# Designing a minibinder for a polyketide cyclase family protein

An arginine projects from a helix of the target, beside a hydrophobic patch of valine, leucine and proline. The target is a polyketide cyclase / dehydrase and lipid transport protein, and its partner is a 77-residue minibinder.

Target sequence: MRRTVRAVGGASVERAWQRYVRTSAWPTWAPQIRAVEAEAELRAGMRGRVVPVVGPGVGFVVEAVDHEARTWCWRVRVGPVRMRLWHAVRVLTPSGTETELRIEGPAAVVVVYAPLARRALRRLVSP

Starting binder: QINLRALLIIFAEYLKVKKANGPKFDDEDKELAYRKARERDPSITEEQFRSVANWYRRIVEDDDAARAADLDSDDDD

Backbone model:
Amino acid sequence: MRRTVRAVGGASVERAWQRYVRTSAWPTWAPQIRAVEAEAELRAGMRGRVVPVVGPGVGFVVEAVDHEARTWCWRVRVGPVRMRLWHAVRVLTPSGTETELRIEGPAAVVVVYAPLARRALRRLVSP
Amino acid sequence: QINLRALLIIFAEYLKVKKANGPKFDDEDKELAYRKARERDPSITEEQFRSVANWYRRIVEDDDAARAADLDSDDDD
């Protein structure tokens, strides 16, 4: 199943992008994340683990990071479940930021995760 | 610590009852969703169900309210 989630908000594009790049910042805007066990800054090829608020830990590999386009993507795994996620942040004219998330995975997981992700994206782009 | 299968069952049964009852979701609805979850996985405790479902509801319903506002108006709020 594939699903796209979007949010707009008043944060600058660079502030929203840094919230993605700084892995220790993820718990500050993503309500589903308690902690991140990874290198401090997002890097293509890096591996890590998300400690969620509920449920088991989530292993991940970052596949690509493009600081100029402000896009990145990663693969995540928890037991037999695998998901791929693609992220972008963009300047919204005349002001603010739009963020986009593309989610690919098992339908039962994507349907449950998409509402949580939308809330997180709204916080990501909030001032 | 709840395992992934039990977690997905709780979310699924919560969403089924929420869809069936709409905006009204009372203690009888919570009890029904809990019983359905236990039918699928008897290891699910009432405490686990209530904790997970309440946490998910708070996040999702806040998002639903914000979405409804966006759909109903074209303002800067």

That arginine is target R119, which has R118 and R122 nearby. Binder helices 1 and 3 cover the patch, and helix 3 continues past the arginines.

Each step edits the parent, meaning the best design so far. All structures, and whether each edit helps or harms binding, come from computation and have not been checked by experiment.

## 1. I2→H + Y56→F

What happens with I2→H + Y56→F? Predicted affinity decreases sharply, and no reliable complex emerges.

In the parent, binder I2 only grazes target G55 and P56, whereas Y56 on helix 3 rests against target V112 and L116 and hydrogen-bonds to the V112 backbone. Phenylalanine lacks the hydroxyl for that bond. This is a plausible cause, although the edits are not tested separately.

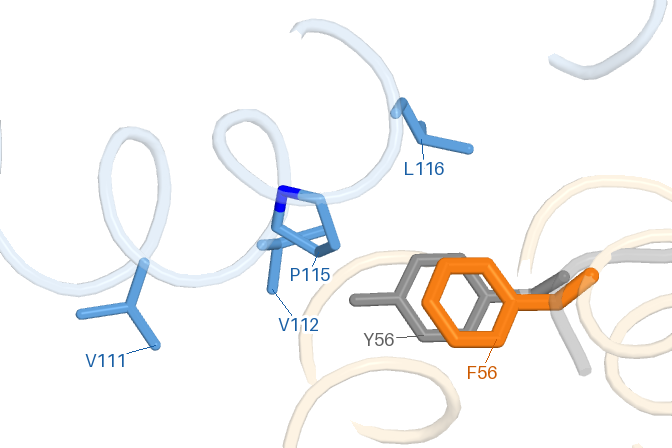
Y56→F beside target V112, P115 and L116, with the old side chain gray, the new one orange and target residues blue. These views use one predicted model apiece and draw its polar contacts as dashes; the description keeps to bonds found in a majority of the models.

## 2. W55→L

How does W55→L fare in helix 3? It is predicted to be deleterious.

The tryptophan spans target Q32, V53, V54 and L116, while leucine reaches only the two valines. The binder shifts, separating its L4 from target P56 and its L7 from target V54, and breaking its Y56 hydrogen bond. The broad ring probably helps seat both helices.

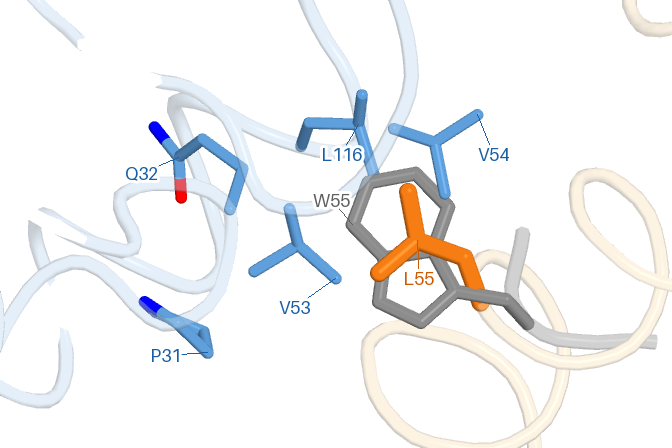
W55→L with target Q32, V53, V54 and L116.

## 3. R67→K

Does R67→K change binding? The edit is predicted to be neutral, so the parent stays.

Binder R67, on helix 3, sits near the like charge of target R118, while lysine finds no lasting partner. The binder moves, losing its D63 packing against target R118 and its D70 salt bridge to target R122. Reduced repulsion may offset those losses.

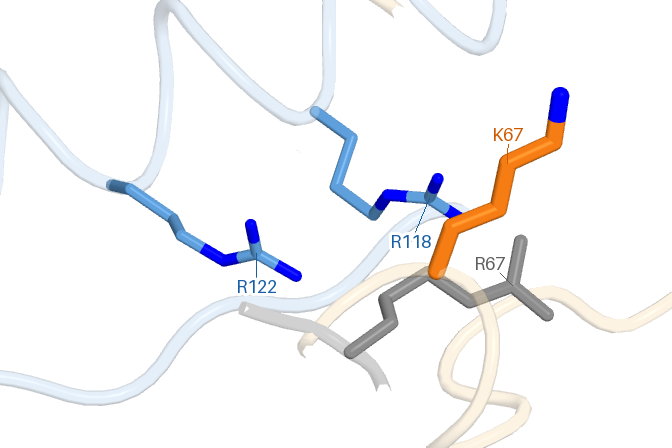
R67→K near target R118 and R122.

## 4. L4→P

What does L4→P do in helix 1? The variant is expected to be a weaker binder.

Leucine touches target P56, V78 and V81, and proline keeps only the first two. Proline also restricts the backbone and lacks an amide hydrogen, so either lost packing or a disturbed helix could be responsible.

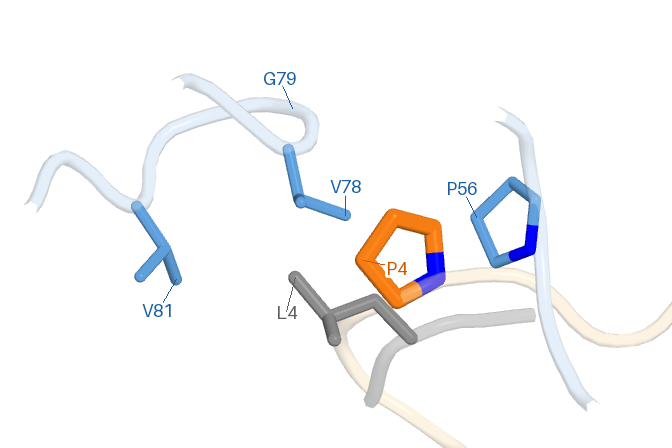
L4→P beside target P56, V78 and V81.

## 5. V60→E + A66→I

What follows from V60→E + A66→I, both in helix 3? Predicted affinity is about unchanged, and neither edit is kept.

Binder position 60 trades packing on target P115 for a salt bridge to target R119, while position 66 remains peripheral. In the shifted complex, binder Y56 hydrogen-bonds to target R119 instead of V112. Gains and losses appear to cancel.

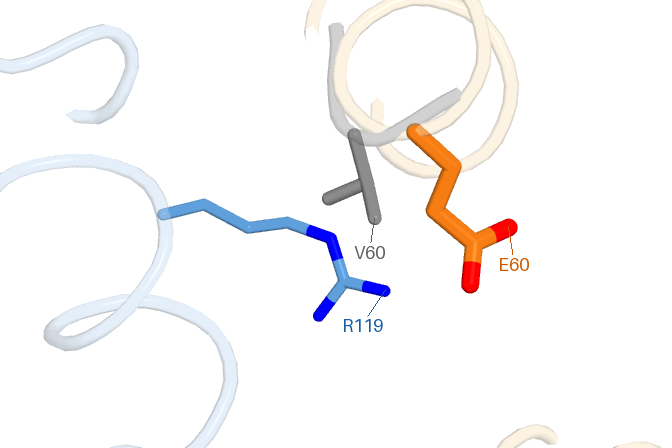
V60→E near target R119, with the old binder laid onto the new pose.

## 6. W55→S

How does W55→S compare with the parent? It is expected to be a much weaker binder.

Of the tryptophan's four target partners, serine retains only V54. The binder shifts, and its Y56 again loses the bond to target V112. The order of tryptophan, then leucine, then serine suggests that this position rewards a large nonpolar surface.

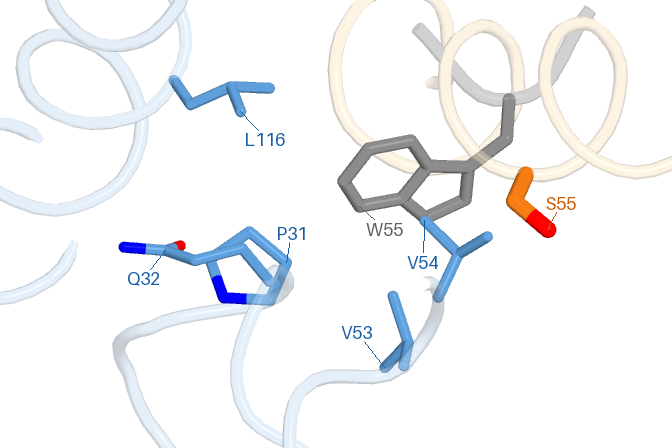
W55→S with target Q32, V53, V54 and L116.

## 7. L4→V

What is the effect of L4→V? It is predicted to be neutral, and the parent is retained.

Valine touches target P56 and V78 but misses V81, just as proline does. That contact therefore seems dispensable, and the penalty in step 4 more likely reflects proline's effect on the backbone.

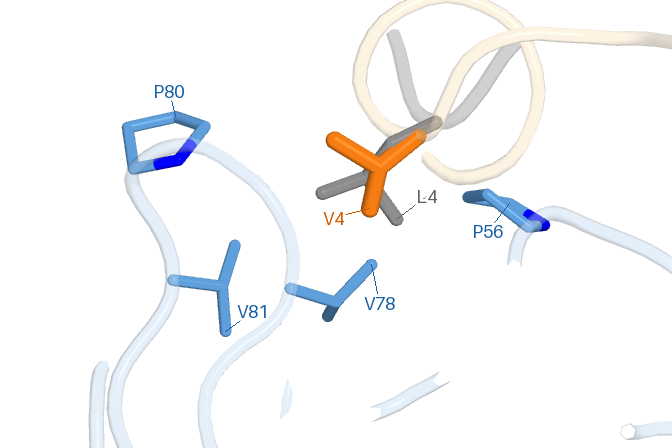
L4→V beside target P56, V78 and V81.

## 8. D62→E + D72→A

Where does D62→E + D72→A leave the design? Predicted affinity increases, and this variant becomes the parent.

On helix 3, the longer glutamate keeps the salt bridge to target R119 and also lies against that side chain. Binder position 72, in a short strand, has no stable contact before or after. Elsewhere, binder L15 gains target V111, while binder Y56 loses its packing on target V112. A closer fit to the arginine may explain the gain, but neither edit can be credited alone.

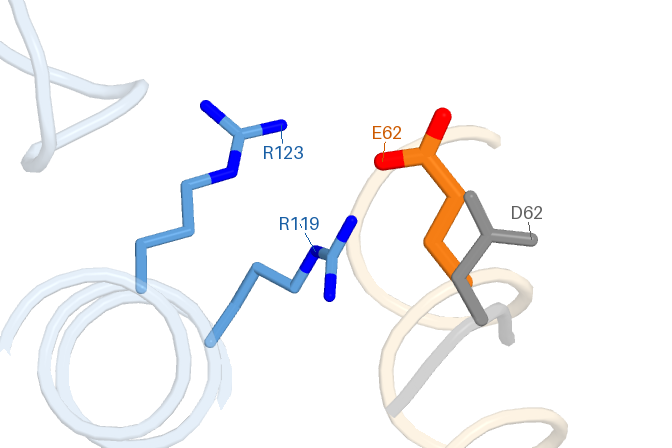
D62→E with target R119 and R123.

## 9. I59→L + D63→E

How does helix 3 respond to I59→L + D63→E? The pair is predicted to be deleterious.

Leucine keeps the isoleucine's contacts with target P31 and L116 but loses R119. Glutamate touches target R118, R119 and R122, yet of the aspartate's salt bridges to R118 and R122 it preserves only the second. Binder E62 also stops packing against target R119. Side-chain shape seems to matter here, though either edit could be responsible.

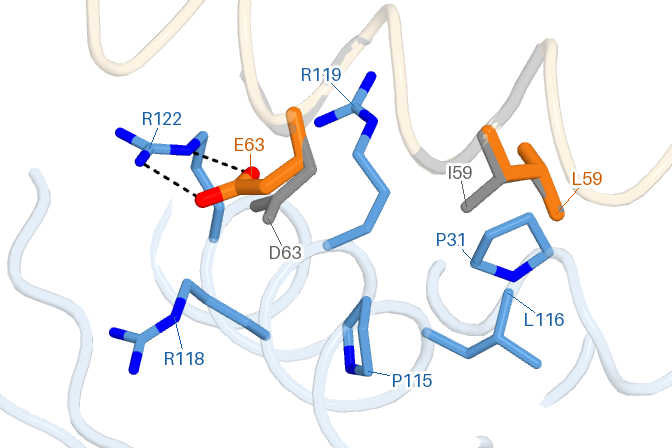
I59→L + D63→E among target P31, L116, R118, R119 and R122.

## 10. R67→E

What comes of the charge reversal R67→E? It is predicted to be neutral and is not carried forward.

A positive charge near target R118 and R122 gives way to a salt bridge with R118. The contacts alone would suggest a gain, but an exposed ion pair may barely repay the cost of displacing water.

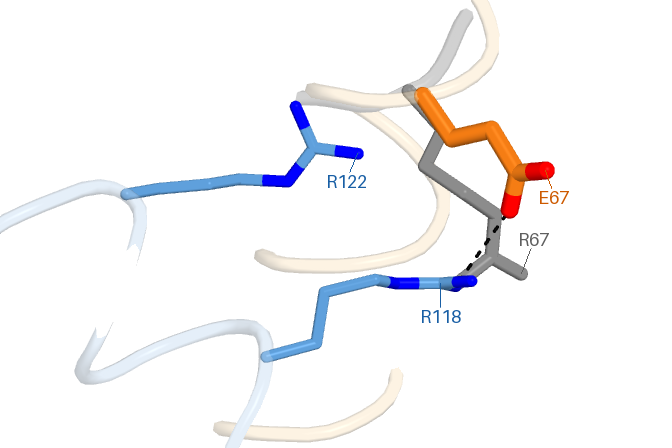
R67→E near target R118 and R122.

## 11. Y56→V

How does Y56→V affect the complex? Predicted affinity decreases steeply, and the binder cannot be placed with confidence.

The parent's tyrosine bonds to the backbone of target V112 and leans on L116. Valine is shorter, has no hydroxyl and is less suited to a helix. This single edit shows that the position is sensitive in its own right.

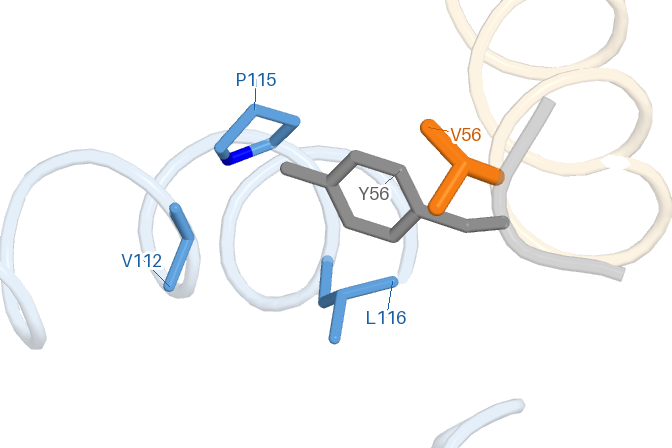
Y56→V laid onto the earlier design's pose, beside target V112, P115 and L116.

## 12. P23→G

What does P23→G do in a binder loop? It is predicted to be beneficial and joins the parent.

Neither residue makes lasting contact with the target, and binder L15 loses its contact with target V111, so the interface does not explain the gain. Glycine may let the loop adopt a less strained shape.

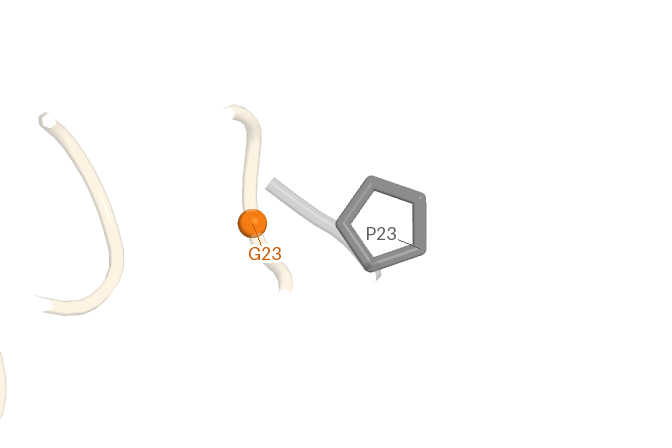
P23→G, with no target residue close enough to draw.

## 13. Y56→E

What results from Y56→E? The edit is predicted to be strongly deleterious, leaving no dependable binding pose.

Glutamate would put a charge against target V112 and L116, and when ionized it cannot donate the tyrosine's hydrogen bond. Together with the phenylalanine and valine variants, this suggests a need for a hydroxyl held at the end of a ring.

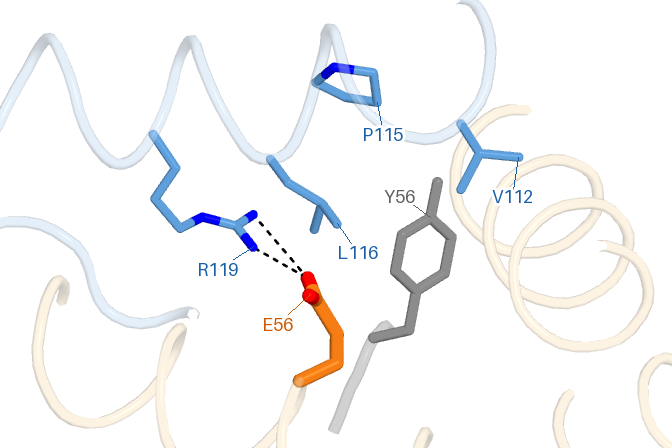
Y56→E with target V112, P115, L116 and R119.

## 14. Q1→S + I59→M

How does Q1→S + I59→M perform? The variant is expected to be a weaker binder.

At the binder's N-terminus, serine loses the glutamine's contact with target G55. Methionine keeps all the isoleucine's target partners, P31, L116 and R119, but its flexible chain may cost more to hold still. The two effects cannot be separated.

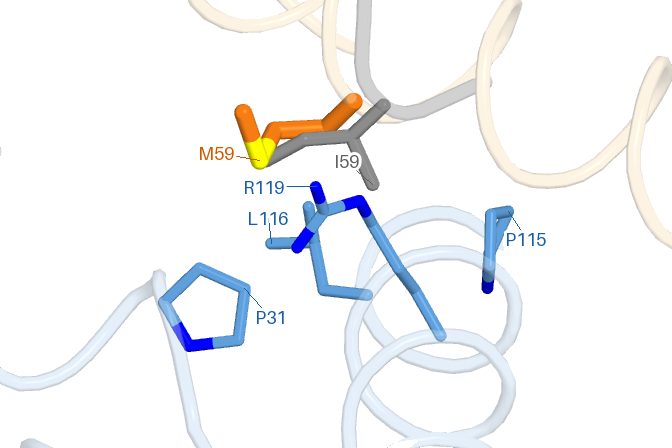
I59→M among target P31, L116 and R119.

## 15. D70→G

What happens with D70→G, in the loop after helix 3? Predicted affinity increases greatly, making this the new parent.

Binder D70 pairs with target R122 in the starting design but has no steady partner in the parent. Glycine itself only brushes target V8. Its neighbor L71, however, gains a backbone hydrogen bond to target V8 and packs against R122. Binder D63 gains target P115 and gives up its salt bridge to R122. Glycine's backbone freedom probably lets the tail settle along the target's strand.

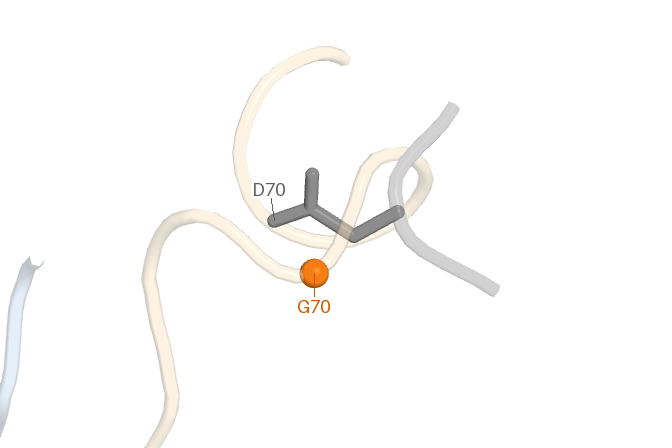
D70→G, with no target residue within drawing distance.

## 16. D74→Y

What does D74→Y do in the binder's strand? Predicted affinity decreases.

Aspartate forms salt bridges with target R3 and R118. Tyrosine touches both and adds target V5, but carries no charge. Between two arginines, charge pairing appears to be worth more than extra surface.

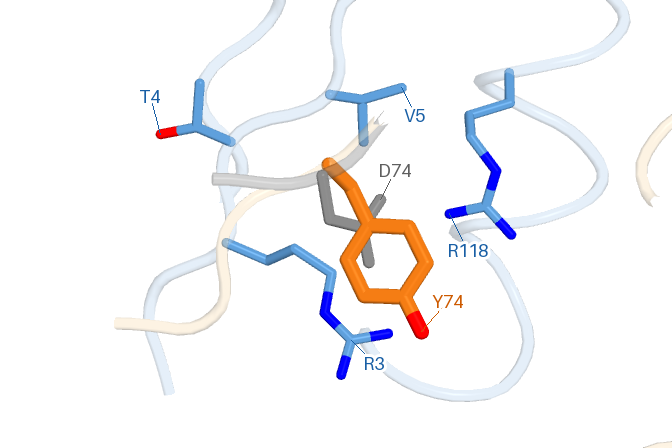
D74→Y with target R3, V5 and R118.

## 17. L8→K + F11→R

How does L8→K + F11→R fare in helix 1? It is expected to be a far weaker binder, and no convincing complex is found.

In the parent, binder L8 skims target V109 and V112, and binder F11 rests on V112. These valines offer nothing to compensate a buried charge, which probably accounts for the loss, although each edit's share is unknown.

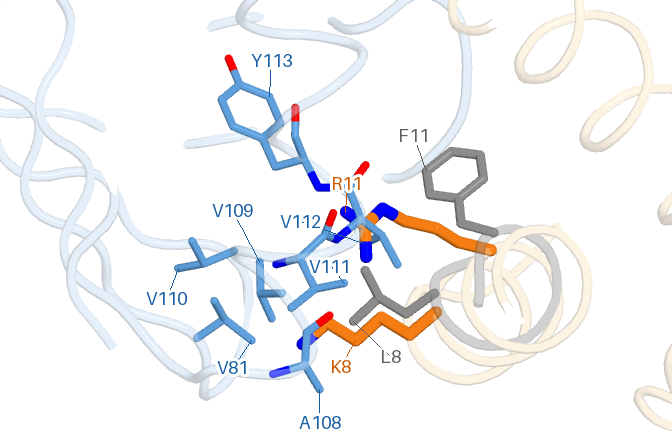
L8→K + F11→R laid onto the earlier design's pose, near target V81, V109 and V112.

## 18. L7→F

What is the effect of L7→F, also in helix 1? It is predicted to be highly deleterious.

Phenylalanine keeps the leucine's contact with target V54 and adds G55. However, binder I59, E62 and L71 lose their packing on target P31, R119 and R122, respectively. The larger ring may act as a wedge that loosens the rest of the interface.

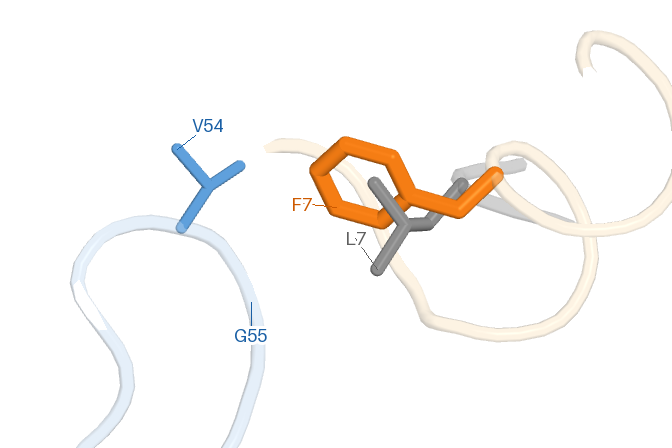
L7→F beside target V54 and G55.

## 19. F11→M

Does F11→M alter binding? Predicted affinity stays about the same, and the parent keeps F11.

Methionine lies against target V112 as phenylalanine does, suggesting that this helix 1 position needs nonpolar bulk but not necessarily a ring.

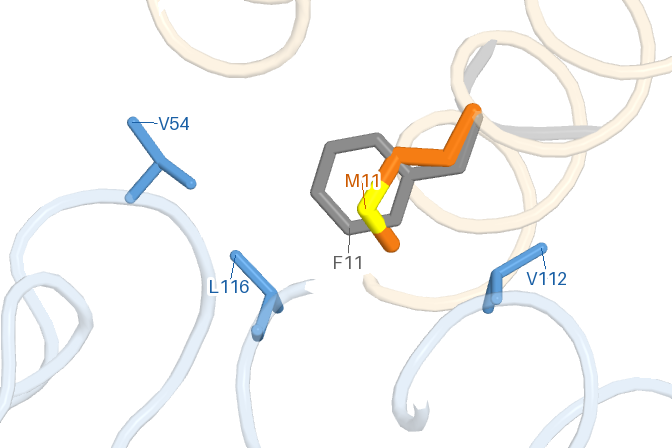
F11→M with target V54, V112 and L116.

## What the target wants from a binder

The best design carries P23→G + D62→E + D70→G + D72→A and is expected to be a much stronger binder than the start.

Final binder: QINLRALLIIFAEYLKVKKANGGKFDDEDKELAYRKARERDPSITEEQFRSVANWYRRIVEEDDAARAAGLASDDDD

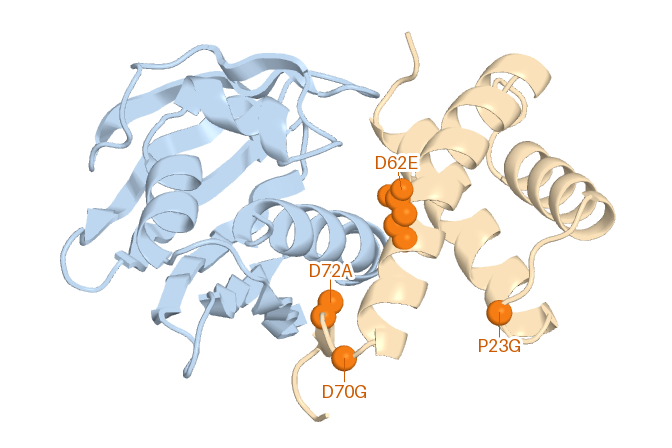
The final complex, with the target pale blue, the binder pale orange and side chains that differ from the start as orange spheres.

The predictions favor two aromatic anchors on binder helix 3: a broad W55 across target Q32, V53, V54 and L116, and Y56 with its hydroxyl on the target V112 backbone. Binder I59 packs alongside them, though it is only ever edited in pairs. On helix 1, they favor nonpolar side chains of suitable size: leucine or valine at position 4, leucine at 7, and phenylalanine or methionine at 11.

Around this core, the favored design meets arginines with acids, pairing binder E62 with target R119, binder D63 with target R118, and binder D74 with target R3 and R118. Further salt bridges from binder positions 60 and 67 bring no clear predicted gain. Glycine is favored at binder loop positions 23 and 70, and beyond the latter, binder L71, S73 and D75 form backbone hydrogen bonds with target V8, R6 and T4, respectively.

In the binder, the predictions argue against shrinking W55, replacing Y56, placing proline at 4 or phenylalanine at 7, making positions 8 and 11 both positive, and trading the charge of D74 for a ring.